# Fitting a minibinder to a strand edge and a hydrophobic surface

An exposed strand edge and a patch of nonpolar side chains ask different things of a binder. The edge needs backbone hydrogen bonds in register, while the patch needs close packing that leaves no charge stranded away from water. A DUF3293 domain-containing protein from Burkholderiales presented both problems to a 76-residue minibinder. All structures and outcomes here were computed, and none was tested experimentally.

Target sequence: MRIDVRNPALAELYKAFGAETCVFITACNPNGVLLSDGENLKLQEQLLRELGVRSLDYLPGEGKHPTGNWPGEPSFLVFGLSLEAAKTLGRRFHQNAVVWCGSDAIPQLLILR

Starting binder: QEIFRLPPGYDPLIIRIYLSDLTPDQRARVEPVRARRYEVVDGRVYFVSYRDPDGEDYLQIVVPFPREARKYLFRQ

Structure prediction before any mutation:
């Protein structure tokens, strides 16, 4: 059963950035394997360079789960990628999933593995 | 105060965007969005703006996702 949950904050961010898509993505902990903060920082720097080379708008952020036992994960909310480009980027950094949102402002979890 | 009312079988993913981490251009784009209030409607969770008790300001975006997919987002 699909949940049709439009996200008003994402819709407003689309207006602020002139965009119709976004993806919430990290380079931290590839394959879901915990790395040190120093290793994750280097991977995040690689992802940030990739965003810059593509001239993509983004916001740095943190992904959290309210009942999880781990600290938040540094991430980027990236605007303007197509669905396939977002999946390719997530796979390049060996992520198990990313959160993608299209023009309907309904975010969804994309499983990449 | 955060309230998460999601359909059965769903967990929230919380995305926080801290204003202190933003460039001036990024902040200018986010500030109008953060100032808006969004509430739970019909048991669905939307963005809820709030000010951290420690004085740190952020934009919070809540994304529902299937609970069985938790293993793809969080450390094992």
């Amino acid at each position: 059963m699909r949940i049709d949950v439009r996200n008003p904050a994402l819709a407003e961010l689309y207006k602020a950035f002139g965009a119709e898509t976004c993806v919430f993505i990290t380079a931290c902990n590839p394959n879901g394997v915990l790395l040190s903060d120093g290793e994750n920082l280097k991977l995040q720097e690689q992802l940030l360079r990739e965003l810059g080379v593509r001239s993509l708008d983004y916001l740095p952020g943190e992904g959290k789960h309210p009942t999880g036992n781990w600290p938040g994960e540094p991430s980027f909310l990236v605007f303007g990628l197509s669905l396939e480009a977002a999946k390719t980027l997530g796979r390049r950094f060996h992520q198990n999933a990313v959160v993608w949102c299209g023009s309907d402002a309904i975010p969804q979890l994309l499983i990449l593995r | 105060q955060e309230i998460f009312r999601l359909p059965p079988g769903y967990d929230p993913l919380i995305i926080r965007i801290y204003l202190s981490d933003l460039t001036p251009d990024q902040r200018a784009r986010v500030e109008p969005v953060r100032a808006r209030r969004y509430e739970v409607v019909d048991g669905r969770v939307y963005f809820v703006s709030y000010r951290d008790p420690d004085g740190e300001d952020y934009l919070q975006i809540v994304v529902p996702f299937p609970r069985e997919a938790r293993k793809y987002l969080f450390r094992q």

The binder's first strand paired with target E62 and K64, its first helix lay against the target helix bearing L13 and F17, and its C-terminal region reached target L109 and I111. Each candidate was compared with the template, the best design so far. Residues belong to the binder unless marked as the target's.

## Candidate 1: V33Y, Y46F, R75H

Helix residue V33 touched target E12 and L13, while loop residues Y46 and R75 met target R6/P8 and W70, respectively. Predicted affinity was about the same after the changes. Y33 moved to target A16, F46 to target V5, and H75 to target G32 and L34, apparently trading one set of contacts for a comparable one.

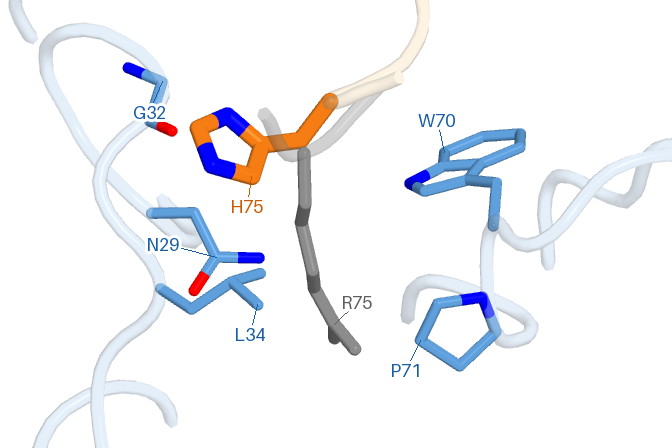
R75H near target G32, L34 and W70, with the old side chain gray, the new one orange and target residues blue. The close-ups each come from a single predicted structure, whose polar contacts are dashed; the description keeps to bonds found in a majority of the models.

## Candidate 2: F4Y, Y46F

F4, in the N-terminal loop, had no lasting partner, and Y46 rested on target R6 and P8. The modelled interaction held steady. Y4 reached target P66 and F46 lay against target V5 and P8, suggesting that the hydroxyl at 46 was dispensable.

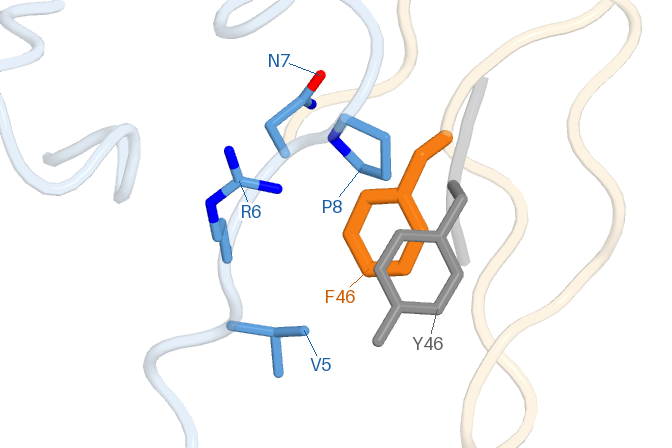
Y46F beside target V5, R6 and P8.

## Candidate 3: F47M, P64A, R70Q

Neither loop residue F47 nor P64, in the third strand, engaged the target consistently, and second-helix R70 only grazed target H65 and T67. This was an equally good predicted binder. A64 found target I3, but M47 and Q70 stayed peripheral, which may explain the indifference.

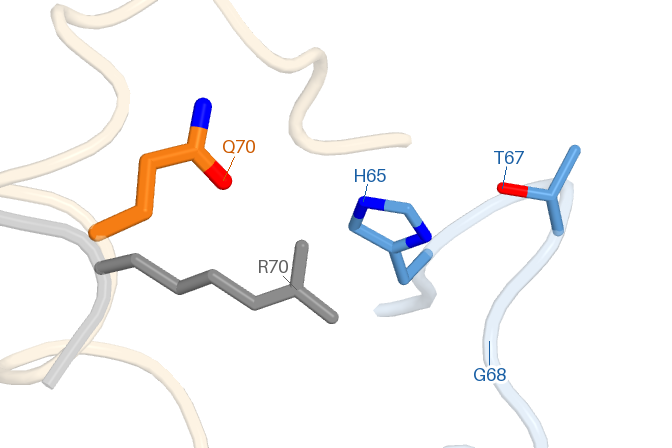
R70Q near target H65 and T67.

## Candidate 4: Y38P, R75G

These changes removed large loop side chains from target P8 and W70, respectively. The predicted stability of the complex hardly moved. P38 lost contact and G75 only brushed the target, though new packing by I61, V63 and P66 may have compensated.

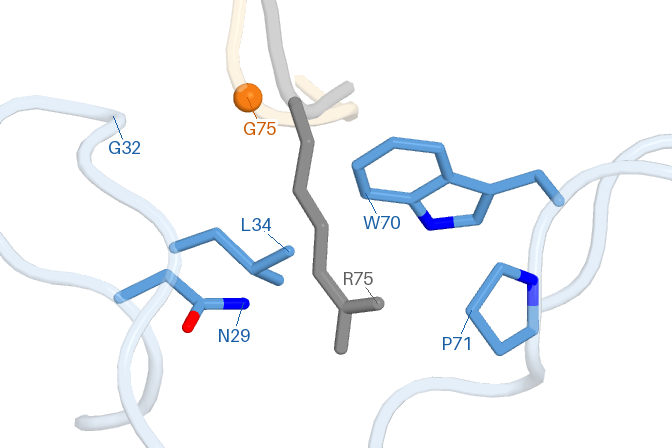
R75G near target G32 and W70.

## Candidate 5: F65M, L73F

F65, in the third strand, lay against target H65, and loop residue L73 against target L109. Predicted affinity stayed level. M65 merely skimmed target L109, while F73 covered both that leucine and target A97, so a loss and a gain may have cancelled.

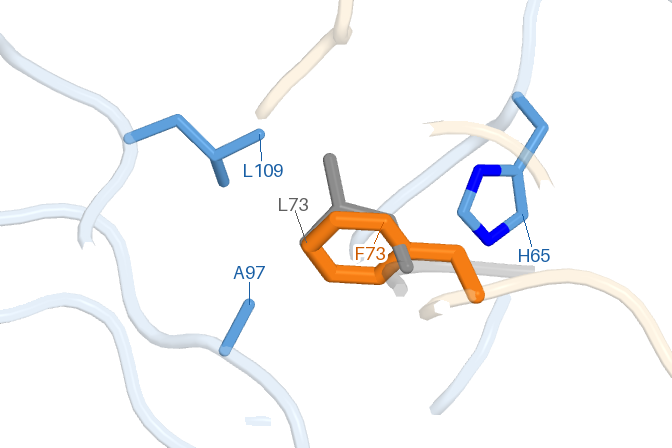
L73F beside target A97 and L109.

## Candidate 6: Y38F, A69E

Y38 rested on target P8, and A69, in the second helix, hardly reached target L109. Together the changes were predicted to stabilize the complex, and this candidate became the template.

F38 kept the proline contact and E69 lay against target I111, although the backbone hydrogen bond from V62 to target N7 disappeared. Glutamate's methylenes can cover a hydrophobic neighbor beyond alanine's reach while its charge stays in water. That may have helped, but neither change was tested alone.

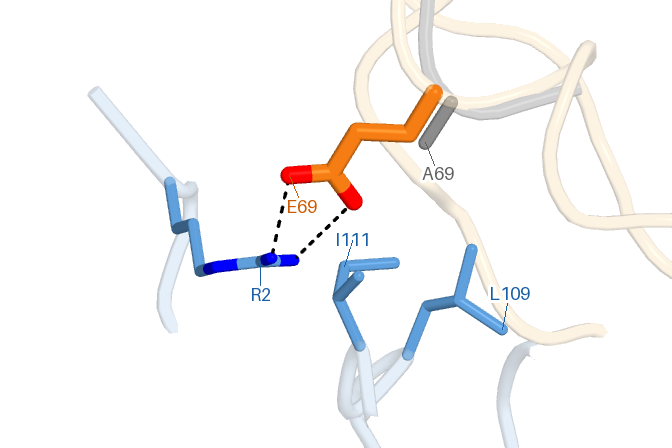
A69E near target R2, L109 and I111.

## Candidate 7: P12S, V62I, R75Y

In the new template, first-strand P12 sat on target P66, third-strand V62 grazed target N7, and R75 had no stable partner. The modelled interaction was no stronger or weaker. S12 loosened the proline contact and I62 remained marginal, while Y75 settled on target G32 and W70, perhaps offsetting the loss.

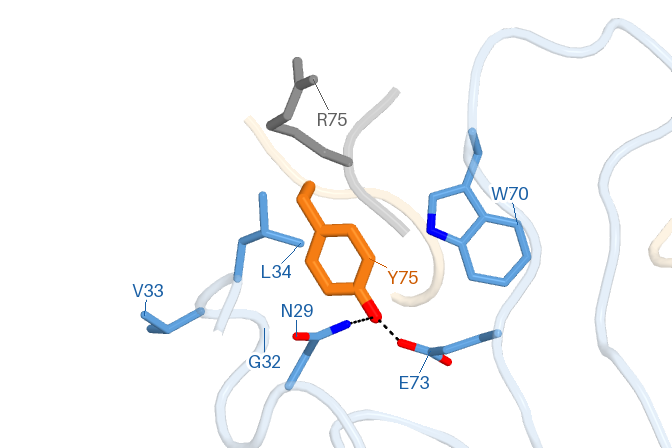
R75Y beside target G32 and W70.

## Candidate 8: Y10R, V33I, I61F

First-strand Y10 hydrogen-bonded to the backbone of target M1, R2 and I3. V33 touched target A9, E12 and L13, and third-strand I61 met target L10. Predicted affinity was essentially unchanged. R10 lost those bonds and I33 left target A9, but F61 extended to target L77, so this hydrophobic spot seemed to have room for a ring.

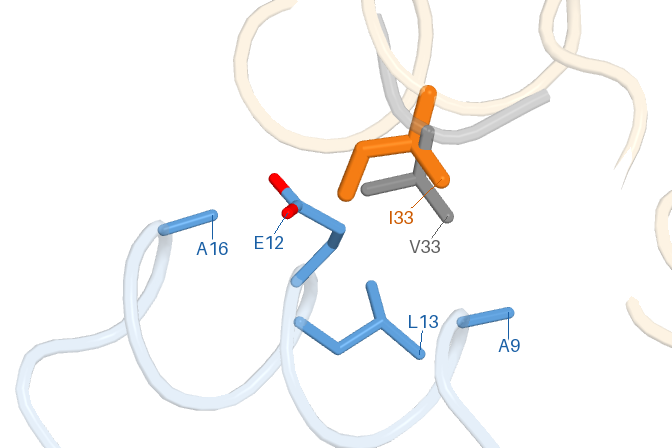
V33I against target A9, E12 and L13.

## Candidate 9: Y10W, L73T

Y10 held the target's N-terminus, and L73 touched target L109. The candidate matched the template as a predicted binder. W10 retained only packing on target I3, whereas T73 kept the leucine contact and hydrogen-bonded to target H65, possibly balancing the bonds lost.

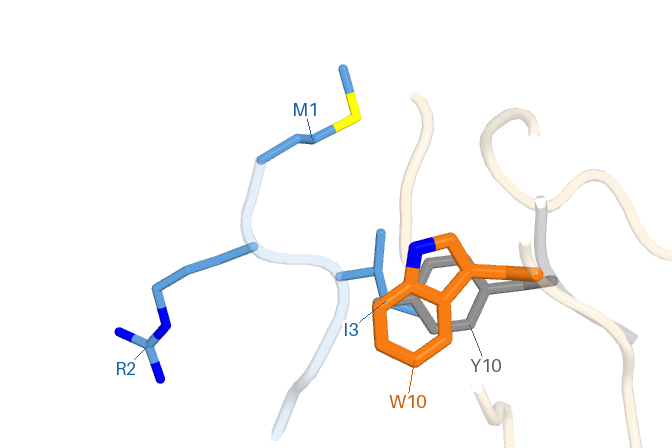
Y10W beside target M1, R2 and I3.

## Candidate 10: R16V, D21T, L59A

First-strand R16 paired its backbone with target E62 and lay along target K64, despite their like charges. Loop residue D21 skimmed target P60, and third-strand L59 touched target L13. The changes were predicted to destabilize the complex.

V16 preserved both contacts and T21 remained marginal, but A59 no longer reached the target, and I17 lost its contact with target L59. Thinner hydrophobic packing was a plausible cause, though losing the long arginine may also have mattered.

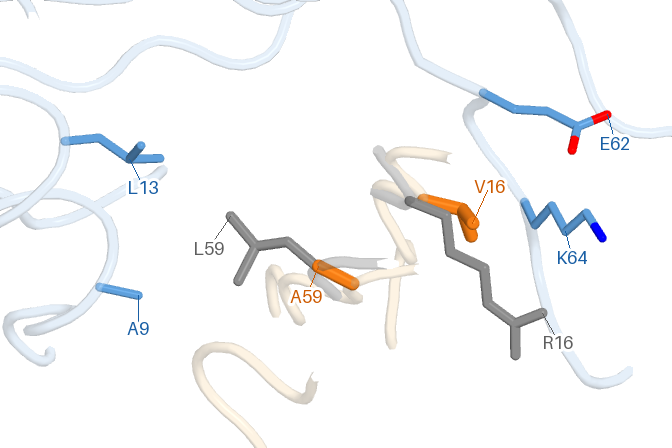
R16V and L59A with target L13, E62 and K64.

## Candidate 11: I14L, F47A

I14 paired its backbone with target K64 and packed against that lysine and target P66, while F47 now touched target A9. Computed affinity showed no real shift. L14 reproduced the isoleucine's contacts, and A47 gave up one that was probably minor.

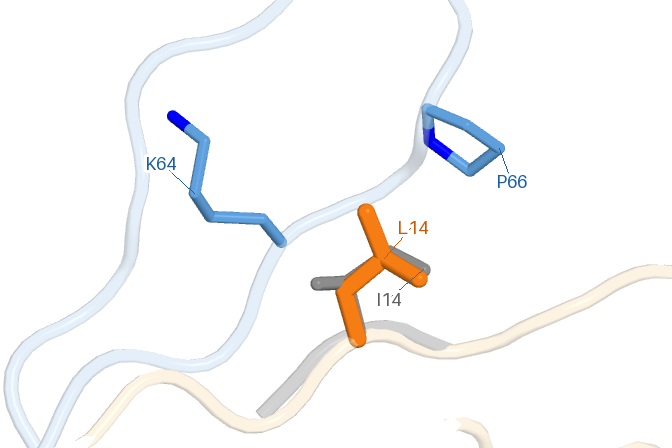
I14L beside target K64 and P66.

## Candidate 12: V30I, R70I

First-helix V30 met target L59, and R70 brushed target H65 and G68. The modelled interaction remained comparable. I30 added target F17 and I70 settled on target H65, but V33, V63 and P64 each shed a contact, so packing seemed to be redistributed with no net gain.

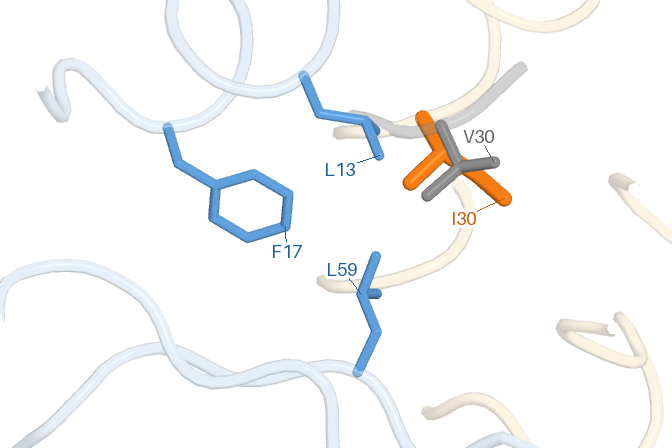
V30I among target L13, F17 and L59.

## Candidate 13: E2A, L13Q, V33I

N-terminal E2 had no steady partner, first-strand L13 grazed target K64 and V99, and V33 touched target A9, E12 and L13. Predicted affinity neither rose nor fell appreciably. A2 stayed clear and I33 kept the valine's partners. Q13 hydrogen-bonded to target H65 and the backbone of target K64, perhaps just repaying the cost of taking an amide out of water.

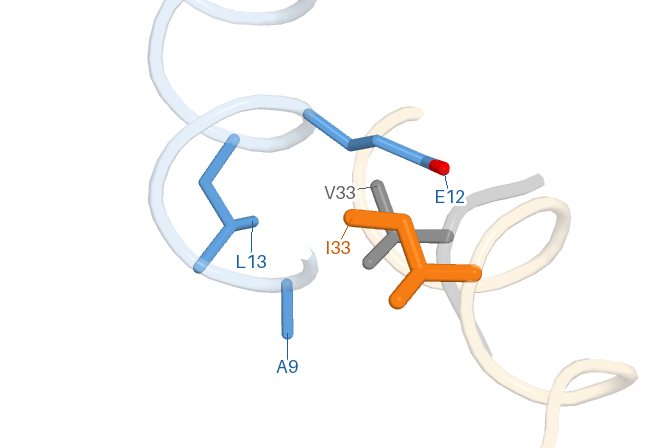
V33I beside target A9, E12 and L13.

## Candidate 14: I14W, R29Q

I14 lay over target K64 and P66. First-helix R29 hydrogen-bonded to the backbone of target A16 and leaned on target F17. The complex was predicted to be about as stable as before. Q29 lost the bond but packed on both residues. W14 kept the strand pairing and packing, suggesting an open position with space for bulk.

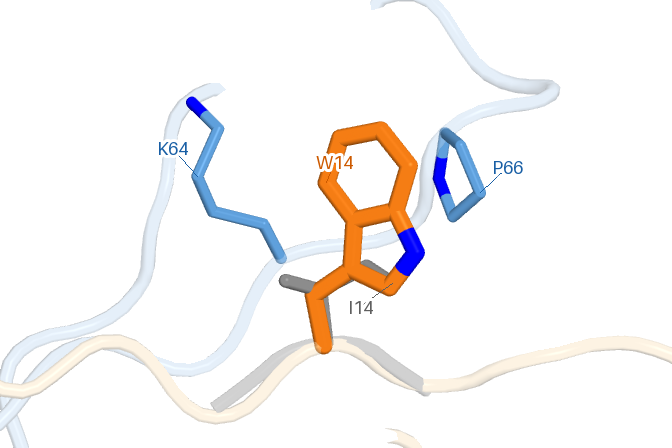
I14W beside target K64 and P66.

## Candidate 15: L13D, R44I, I61F

L13 lay at the fringe of target K64 and V99, loop residue R44 touched target V5, and I61 met target L10. Predicted affinity was far lower.

The binder shifted on the target. D13 took up backbone pairing with target K64, P12 moved from target P66 to target G63 and V99, and P7 and Y10 left target I3. I44 lost contact, while F61 touched target L10 and L13. Because I61F and L13Q had each been tolerated in other combinations, the aspartate was the likeliest cause: its charge may have driven the strand out of register to avoid burial. R44I could not be excluded.

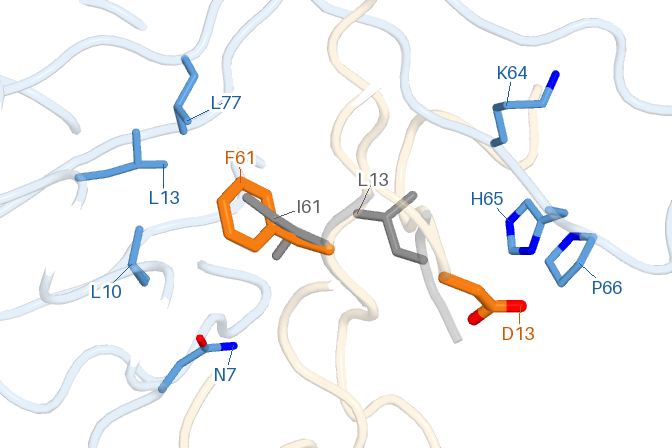
I61F and L13D with target L10, L13, K64 and P66.

## Candidate 16: Y10M, I61T

Y10 hydrogen-bonded to the target's N-terminal backbone, and I61 packed against target L10. As a predicted binder, this candidate was on a par with the template. M10 only grazed target I3, and T61 exchanged its packing for a hydrogen bond to target N7. That bond and a salt bridge from R29 to target D57 may have made up the difference.

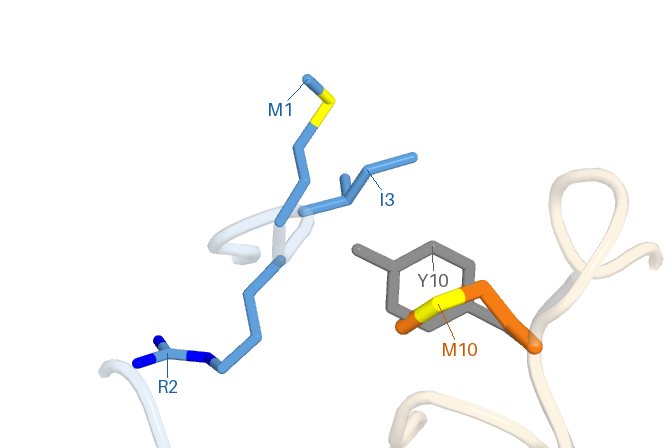
Y10M near target M1, R2 and I3.

## Candidate 17: R16G, V30I

R16 paired with target E62 and ran along target K64, while V30 touched target L59. The modelled interaction got weaker.

I30 added target L13 and F17, and G16 kept the backbone pairing but lost the lysine contact. Since V30I had been tolerated in candidate 12, suspicion fell on glycine, which offers no side chain for packing and makes a strand more flexible.

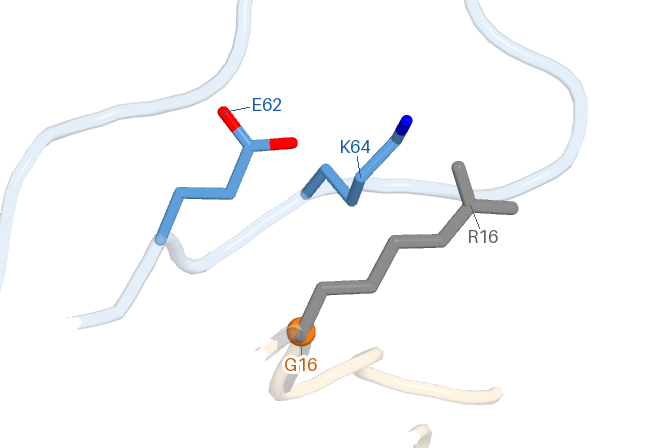
R16G beside target E62 and K64.

## Candidate 18: R36K, S49A, Y50G

Loop residue R36 had formed a salt bridge with target E12 in the starting design but had no lasting contact in the template. Neither did S49 or Y50, in the second strand. Predicted affinity was higher, and the changes were carried forward.

K36 packed against target E12, F38 spread onto target A9 and E12, and R75 regained target W70, although Y18 lost its hydrogen bond to target E62. A49 and G50 made no steady contact. They may have helped the nearby loop settle, but the contacts did not reveal which change mattered.

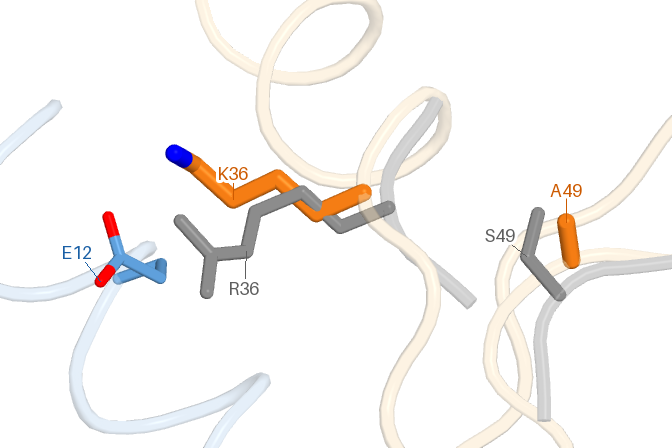
R36K and S49A, shown with target E12.

## The resulting design

Candidate 18 was the best overall, carrying R36K, Y38F, S49A, Y50G and A69E. It was a better predicted binder than the start, with a confidently modelled interface.

Final binder: QEIFRLPPGYDPLIIRIYLSDLTPDQRARVEPVRAKRFEVVDGRVYFVAGRDPDGEDYLQIVVPFPREERKYLFRQ

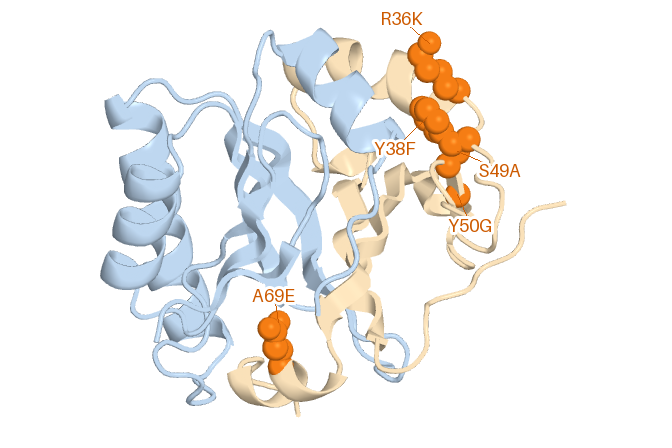
The final complex, with the target pale blue, the binder pale orange and side chains that differ from the start as orange spheres.

## What this target wants

The predictions favored an intact strand pairing, with binder positions 14 and 16 bonded to the backbone of target K64 and E62. Position 14 accepted isoleucine, leucine or tryptophan. Arginine was the safest choice at 16, since both candidates that replaced it had lower predicted affinity despite removing a like charge near target K64.

Around that strand, the models favored nonpolar packing: I17 and V30 on target L59, V33 and L59 on target L13, and V63 on target V99 and P107. The gains came with K36 and a phenyl ring at 38 against the target's P8–E12 stretch, and with the long E69 side chain joining Y72 on target I111, though always through combined changes. Positions 10, 46, 61, 70 and 75 tolerated variety.

The predictions argued against glycine at 16, truncating the leucine at 59 and, most strongly, the combination that placed aspartate at 13. Extra contacts alone often left predicted affinity unchanged, so the favored approach was to extend packing at the rim while preserving the strand register and its hydrophobic support.